The starting design is a 126-residue nanobody (VHH), modelled against a largely helical face of a DUF982 domain-containing protein from Rhizobium.

Target sequence: MTIFEKPIQPRDFRCLSLAVMSWYRHFGIKVGEHDSQILCSAAIQLFNDGTTDVEALTAGLLEMFPAPDLLKINAPTSQSIH

Starting nanobody: EVQLLESGGGEVQPGGSLRLSCAASGFTSRPLIMSWYRQAPGKQREWVSTIIISGETMYAESVKGRFTISRDNAKNTLYLQMSSLRAEDTAVYYCAAQALVYDPDDPDDFEFPKYWGQGTLVTVKP

Predicted complex (target, then binder):
């Protein structure tokens, strides 16, 4: 259970939403559900690490995902062996 | 056109249960964030619960353990399962959503949440 040490407040959802929106706007690409799941999880991680400003969250997302194609290679992996 | 339509409200005895539904239509992709809010007569609208597209959920302290938010992606429907209802839960319940609208030429004032339903009344009898 490494998810949250502090309660997330409703205003925090606003900040997360703005950061994800800003990432999509930066690249001018179509919103995708899988990409949004990944971006939200990353934004939550940045928030838990102390990044609470929208501009800083956006910059963090851009640092983690500096090209849109990187999200597509993070598709769920099968545990089927080798 | 984006629409959110709540249903499932009604009268219930204290300790009872209700399940609210919110049918979402007109979105090009699933909303990033969906929430329930409520407004009792003469009071400010208050946040109840949120589910985000990653699947994580949050609840106001006044409803934790009694209310469960969930989403059926196939039906594009948000639910609020309410149990152990109390008189103070009497309110109009609103469904709300935040979706990313892809339009780089439309700089919005960011309003959160952007989309609202018309509400459904829940009355817990004294």
């Amino acid at each position: 259970m490494t998810i949250f040490e502090k309660p997330i407040q409703p205003r925090d959802f606003r900040c997360l939403s703005l950061a994800v929106m800003s990432w999509y706007r930066h690249f001018g690409i179509k919103v995708g559900e899988h990409d949004s799941q990944i971006l939200c999880s990353a934004a939550i991680q940045l928030f838990n690490d102390g990044t609470t400003d929208v501009e800083a969250l956006t910059a963090g997302l851009l640092e983690m995902f500096p090209a849109p194609d990187l999200l597509k290679i993070n598709a769920p992996t099968s545990q089927s062996i080798h | 056109e984006v629409q959110l339509l709540e249903s499932g409200g009604g009268e219930v005895q204290p300790g009872g249960s209700l399940r609210l539904s919110c049918a979402a239509s007109g979105f090009t992709s699933r909303p990033l964030i969906m929430s329930w809010y409520r407004q009792a007569p003469g009071k400010q609208r208050e946040w109840v619960s949120t589910i985000i597209i990653s699947g994580e959920t949050m609840y106001a302290e006044s409803v934790k353990g009694r209310f469960t938010i969930s989403r059926d992606n196939a039906k594009n429907t948000l639910y609020l399962q309410m149990s152990s209802l109390r008189a103070e839960d009497t309110a109009v319940y609103y469904c709300a959503a935040q979706a990313l609208v892809y339009d780089p030429d439309d700089p919005d004032d960011f309003e959160f949440p952007k989309y609202w339903g018309q509400g459904t009344l829940v009355t817990v009898k004294p």

All structures and effects on binding here are computed predictions, and none is measured. Numbering runs sequentially along each chain and follows no antibody scheme.

In CDR1, Arg30 forms a salt bridge with target Glu33, and Leu32 rests on target Ser17 and Cys40. Binder Ile33, Trp47, Thr50, Ile52, Met58 and Phe112 gather around target Phe13. CDR2 also meets the helix bearing target Cys40, while CDR3 stretches from target Arg14 past Met21 to the loop around Gly28. Each mutant makes one replacement in the reference, the best nanobody so far, and is compared with it.

The predicted outcome of Ser54 to Pro is a loss of binding. This CDR2 serine only grazes target Gln37, Cys40, Ser41 and Ile44, yet the mutant cannot be placed on the target with confidence. Proline removes the hydroxyl and restricts the backbone, either of which might disturb the loop.

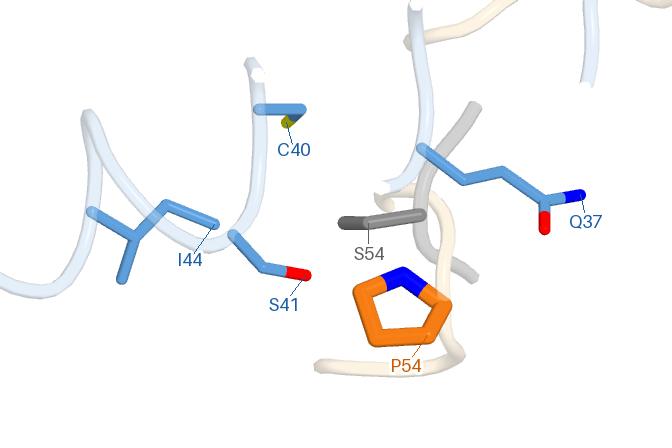
Ser54 to Pro beside target Gln37, Cys40, Ser41 and Ile44, with the old side chain gray, the new one orange and target residues blue. Only one of the repeated predictions is pictured each time, with dashes for its possible hydrogen bonds; only those that persist from model to model count as bonds in the text.

Basically, Ser29 to Thr is expected to push binding neither up nor down. The CDR1 serine brushes target Val31 and Glu33, and threonine brushes only Val31. This peripheral site seems to accept an extra methyl group without using it. The reference keeps serine.

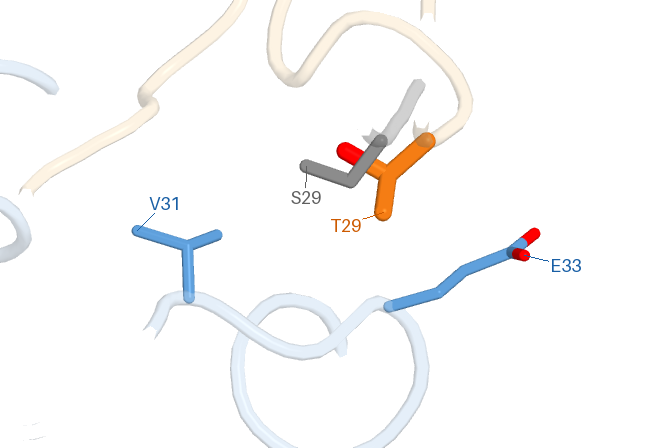
Ser29 to Thr, with target Val31 and Glu33.

The modelled interaction between the target and the Ser54 to Tyr mutant suffers. Serine's light contact with the target helix around Gln37 and Cys40 gives way to an uncertain binding position. Tyrosine retains a hydroxyl, but carries it on a large ring that may not fit so close to the helix.

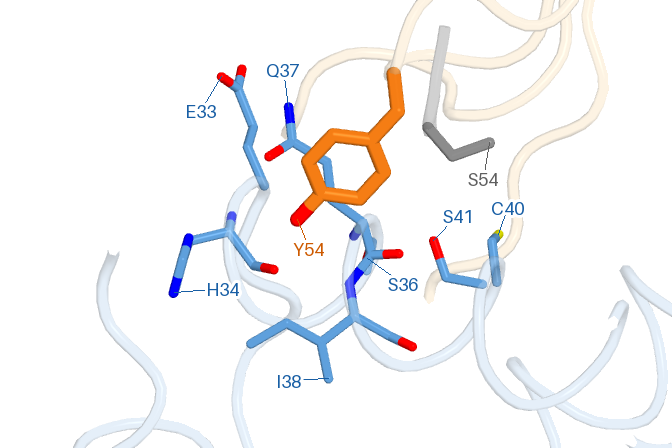
Ser54 to Tyr, laid onto the reference pose, near target Glu33, Gln37, Cys40 and Ser41.

Relative to the reference, Glu56 to Leu is predicted to bind worse. The CDR2 glutamate lies against target Phe4 and Ile44, which look like good partners for leucine, but the mutant has no reliable placement. The contacts do not explain this. Possibly glutamate offers its carbon stem to the target while its charged tip stays in water.

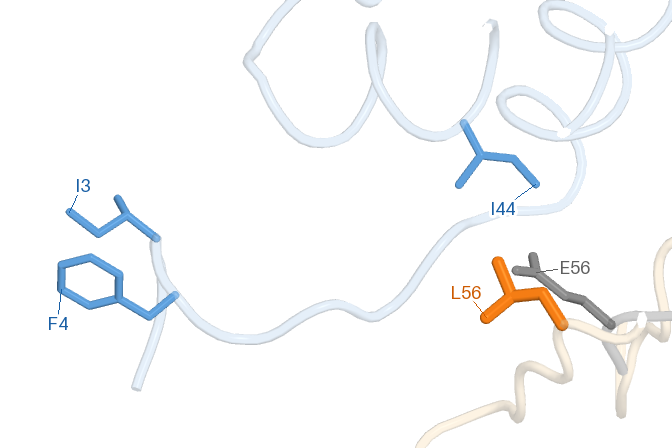
Glu56 to Leu, with target Ile3, Phe4 and Ile44.

Note on Ser54 to Gly: it weakens predicted affinity. Without the side chain that skims target Gln37, Cys40, Ser41 and Ile44, no convincing complex emerges. Since proline, tyrosine and glycine all fall short, the site may need a small polar residue that neither locks nor loosens the backbone.

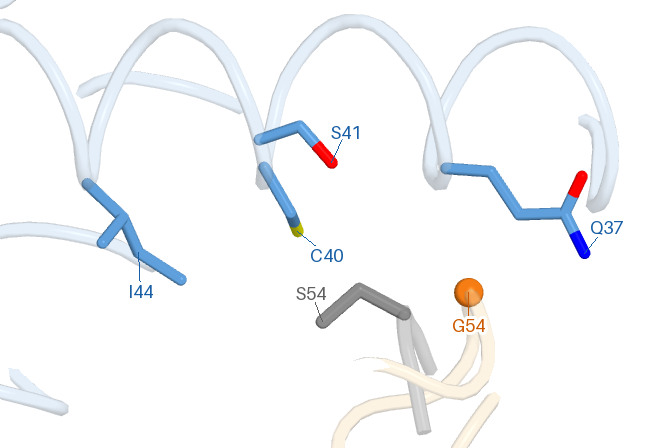
Ser54 to Gly, with target Gln37, Cys40, Ser41 and Ile44.

Should the binder carry Ile33 to Glu, its affinity is expected to fall. This CDR1 isoleucine belongs to the cluster around target Phe13, and the glutamate mutant finds no dependable pose. A likely reason is that a carboxylate is costly to strip of water and gains little from a nonpolar ring.

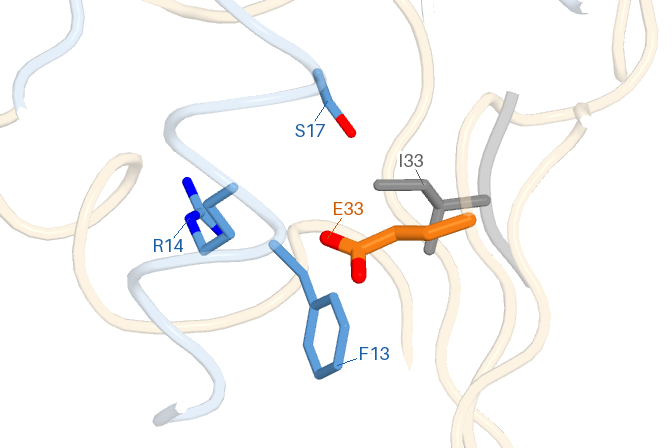
Ile33 to Glu, with target Phe13, Arg14 and Ser17.

The computed outcome of Ile53 to Thr is a loss of binding. The CDR2 isoleucine lies along a target helix, across Glu33, Ser36, Gln37 and Cys40, whereas the mutant's position is unresolved. Threonine keeps the branched shape but is shorter and more polar, so branching alone appears insufficient.

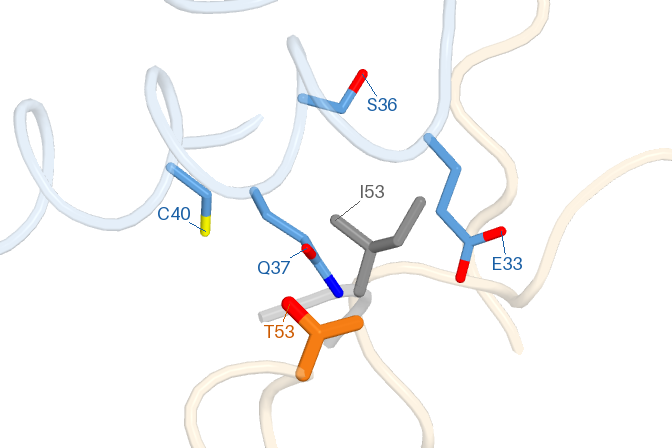
Ile53 to Thr, with target Glu33, Ser36, Gln37 and Cys40.

Ile53 to Glu pushes predicted binding downward. No trustworthy arrangement replaces isoleucine's contact with that helix. Besides giving up nonpolar surface, the replacement would bring a negative charge near target Glu33, which could add repulsion.

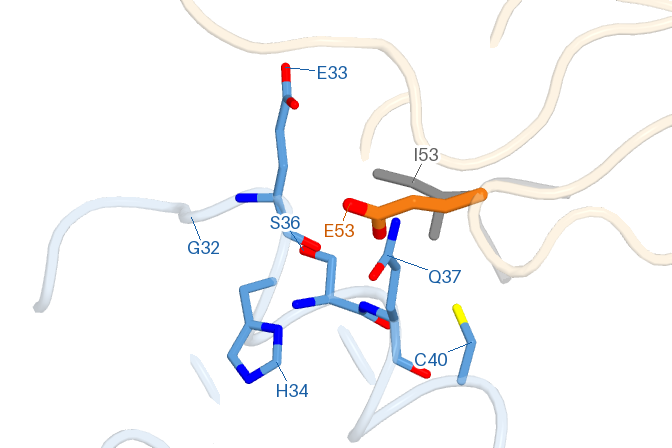
Ile53 to Glu, laid onto the reference pose, near target Glu33, Ser36, Gln37 and Cys40.

The computed interaction with the Ile53 to Ser mutant suffers, and its placement is again uncertain. Serine has little surface to cover the stretch from target Glu33 to Cys40. All three replacements here are more polar than isoleucine, suggesting that this patch wants hydrophobic cover despite its mostly polar residues.

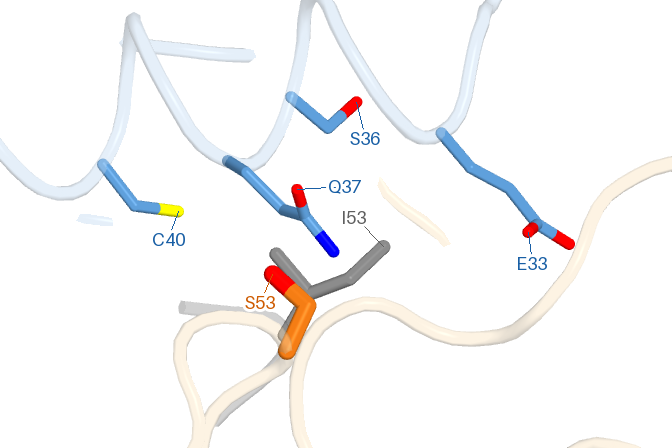
Ile53 to Ser, laid onto the reference pose, near target Glu33, Ser36, Gln37 and Cys40.

Relative to the reference, Tyr102 to Asp is expected to bind worse. The CDR3 tyrosine leans on target Gly28, where the absence of a side chain leaves the loop backbone accessible. The mutant yields no credible pose, perhaps because a short, charged group is a poor partner for backbone carbonyls.

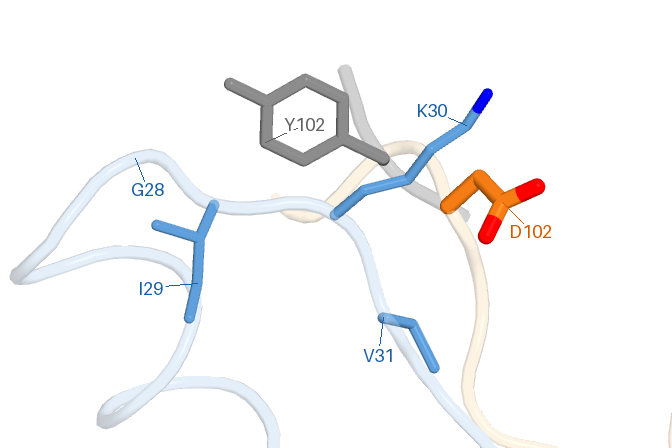
Tyr102 to Asp, with target Gly28, Ile29, Lys30 and Val31.

Note on Tyr102 to Thr: it lowers computed affinity. The ring that meets target Gly28 is gone, and the complex is too uncertain to assign new contacts. Threonine is neutral, so charge cannot be the whole story at this position. Its short, branched side chain may not reach the loop.

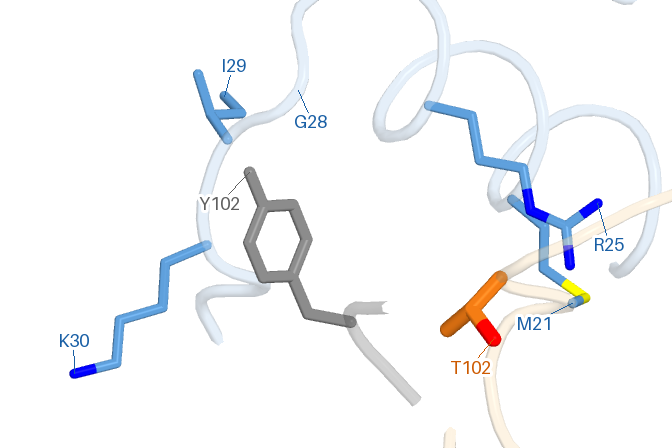
Tyr102 to Thr, laid onto the reference pose, near target Met21, Arg25, Gly28 and Ile29.

Should the binder carry Tyr102 to Asn, its predicted affinity holds about steady. Asparagine gives up target Gly28 but touches target Met21 and hydrogen bonds to the backbone of target Ile29. Binder Ser54 also settles against target Cys40. These contacts plausibly offset the missing ring, and an amide can donate a hydrogen bond where aspartate cannot. The reference keeps tyrosine.

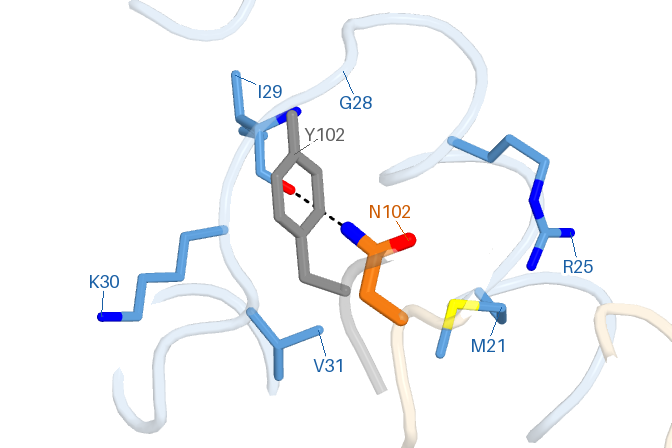
Tyr102 to Asn, with target Met21, Gly28, Ile29 and Val31.

The predicted outcome of Phe110 to Ser is a gain in binding. The CDR3 phenylalanine covers target Arg14, Leu18 and Met21 and makes a backbone hydrogen bond to Arg14. Serine merely grazes Arg14, and binder Tyr102 loses its contact with target Gly28. These losses do not explain the gain, though removing a bulky ring may let the loop sit more comfortably. This mutant becomes the reference.

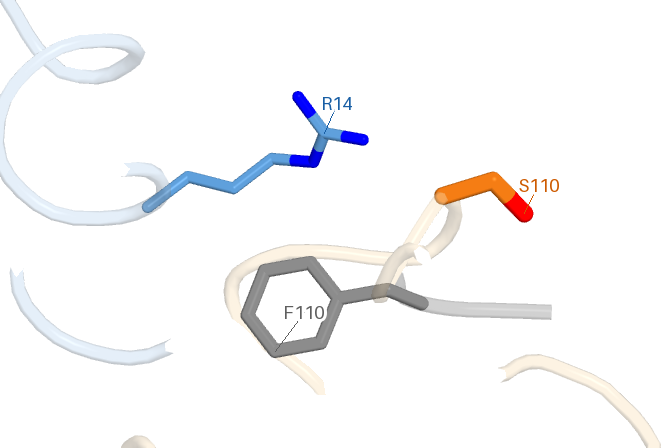
Phe110 to Ser beside target Arg14, with the old binder laid onto the new pose.

Basically, Ile52 to Leu pushes modelled binding upward. In the current reference, this CDR2 isoleucine contacts target Phe4, Phe13 and Cys40. Leucine keeps these and adds target Ile44, while binder Ser54 closes on target Cys40. The two side chains are the same size, so moving the branch farther from the backbone probably improves the fit to this nonpolar patch. Leu52 is carried forward with Ser110.

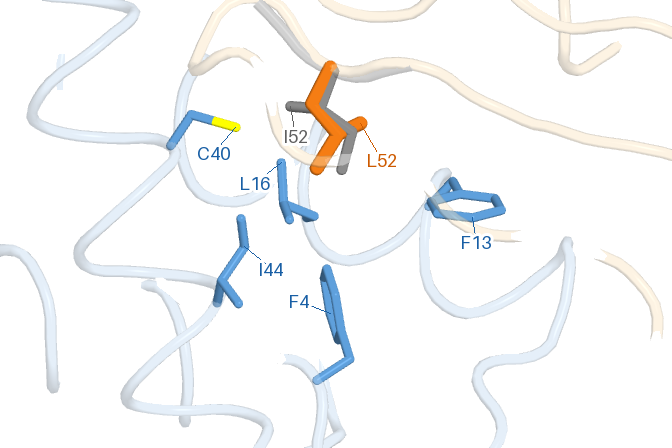
Ile52 to Leu, with target Phe4, Phe13, Cys40 and Ile44.

The predicted interaction with the Phe112 to Val mutant benefits. The CDR3 phenylalanine sits on target Phe13 and Arg14. Valine instead lies along target Arg14, Ser17, Leu18 and Met21, with a backbone hydrogen bond to Arg14.

The nanobody also shifts. Binder Leu32 trades target Cys40 for Val20, binder Ser54 gains target Gln37, and binder Tyr102 gains target Tyr24, while binder Trp47 and Leu52 leave target Phe13. A smaller aliphatic side chain seems to allow a different seating against the helix, so the benefit may be spread across the interface. Val112 joins the reference.

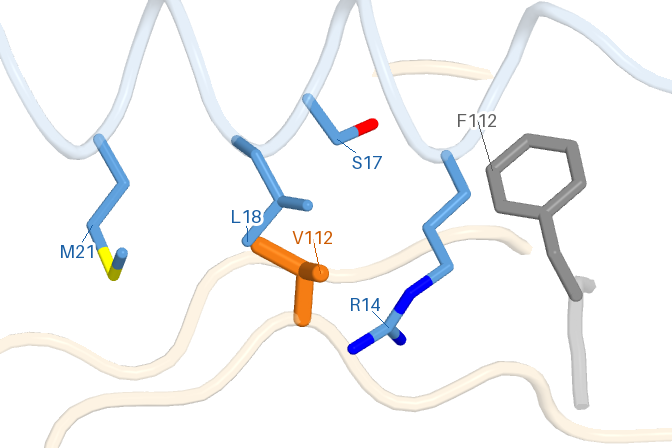
Phe112 to Val beside target Arg14, Ser17, Leu18 and Met21, with the old binder laid onto the new pose.

Relative to the reference, Ile33 to Phe is predicted to bind far worse. Both side chains contact target Phe13, but the pose moves. Binder Leu32 swaps target Val20 for Leu16 and Cys40, binder Arg30 gains a backbone hydrogen bond to target Glu33, and binder Tyr102 loses target Tyr24 and Val31. The larger ring may lever the nanobody out of its seat. Taken with the glutamate mutant, this suggests that both size and nonpolar character matter here.

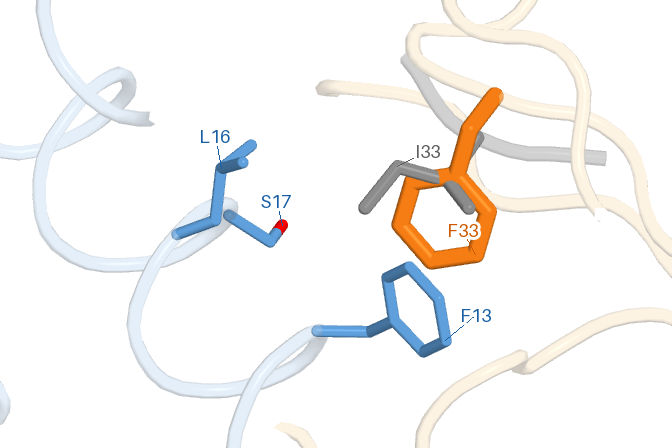
Ile33 to Phe, with target Phe13, Leu16 and Ser17.

Note on Val112 to Leu: it leaves expected affinity about as is. Leucine still covers target Arg14, Ser17, Leu18 and Met21, though without the backbone hydrogen bond. Binder Leu32 picks up target Cys40 as binder Leu52 releases it, and binder Leu100 trades target Val20 for Val31. Aliphatic packing therefore seems to matter more than that hydrogen bond. The reference keeps valine.

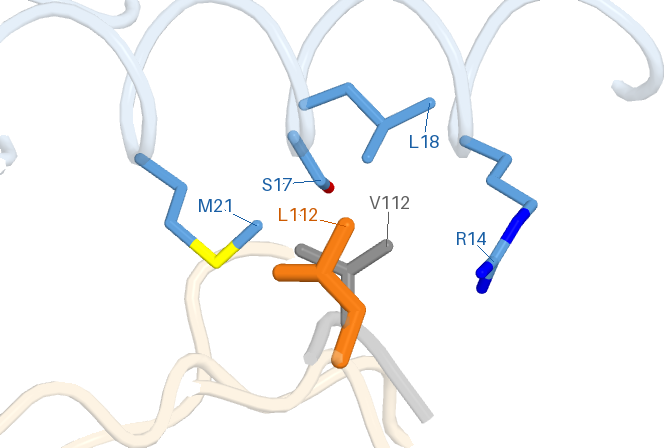
Val112 to Leu, with target Arg14, Ser17, Leu18 and Met21.

Should the binder carry Ser110 to Arg, its computed affinity falls steeply. In the current reference serine rests on target Met21, whereas arginine only brushes target Arg14. Binder Tyr102 loses target Tyr24 and Val31, and binder Ser54 loses target Gln37, although binder Leu32 gains target Cys40. Bulk is a plausible problem shared with phenylalanine, and repulsion from target Arg14 may compound it. Serine stays.

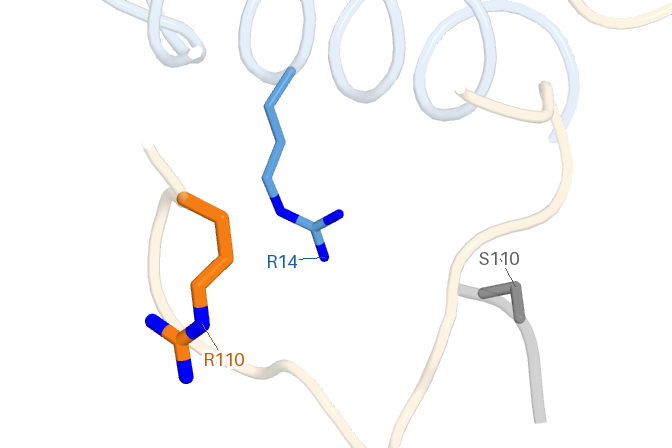
Ser110 to Arg beside target Arg14, with the old binder laid onto the new pose.

The best design overall combines Phe110 to Ser, Ile52 to Leu and Phe112 to Val. Its predicted binding is far better than that of the starting nanobody, and its interface is modelled with moderate confidence.

Final nanobody: EVQLLESGGGEVQPGGSLRLSCAASGFTSRPLIMSWYRQAPGKQREWVSTILISGETMYAESVKGRFTISRDNAKNTLYLQMSSLRAEDTAVYYCAAQALVYDPDDPDDSEVPKYWGQGTLVTVKP

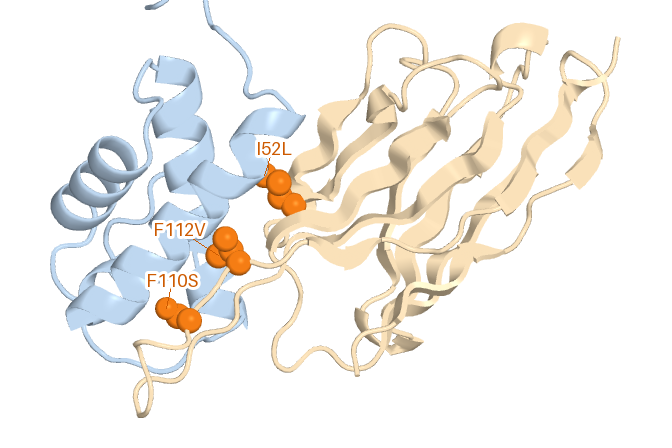
The whole final complex, with the target pale blue, the binder pale orange, and the changed side chains Leu52, Ser110 and Val112 as orange spheres.

The predictions favor a binder that meets this target's helices with medium-sized aliphatic side chains. Binder Ile33 covers target Phe13 together with binder Thr50 and Met58. Binder Leu52 meets target Cys40 and Ile44, and binder Ile53 spans target Glu33 to Cys40. Valine or leucine at binder position 112 suits the stretch from target Arg14 to Met21.

Around this core, serine is preferred at binder positions 54 and 110, and glutamate over leucine at 56. Tyrosine suits position 102, as does asparagine in the starting background, where position 29 takes serine or threonine. The final model also has binder Leu100 on target Val20, Met21 and Tyr24, and salt bridges from binder Arg30 and Asp108 to target Glu33 and Arg25 respectively, though no mutant tests these.

In the binder, the predictions argue against polar replacements at 53, glutamate or phenylalanine at 33, proline, glycine or tyrosine at 54, and aspartate or threonine at 102. Near target Arg14, they favor avoiding phenylalanine at binder position 112 and keeping position 110 small and uncharged.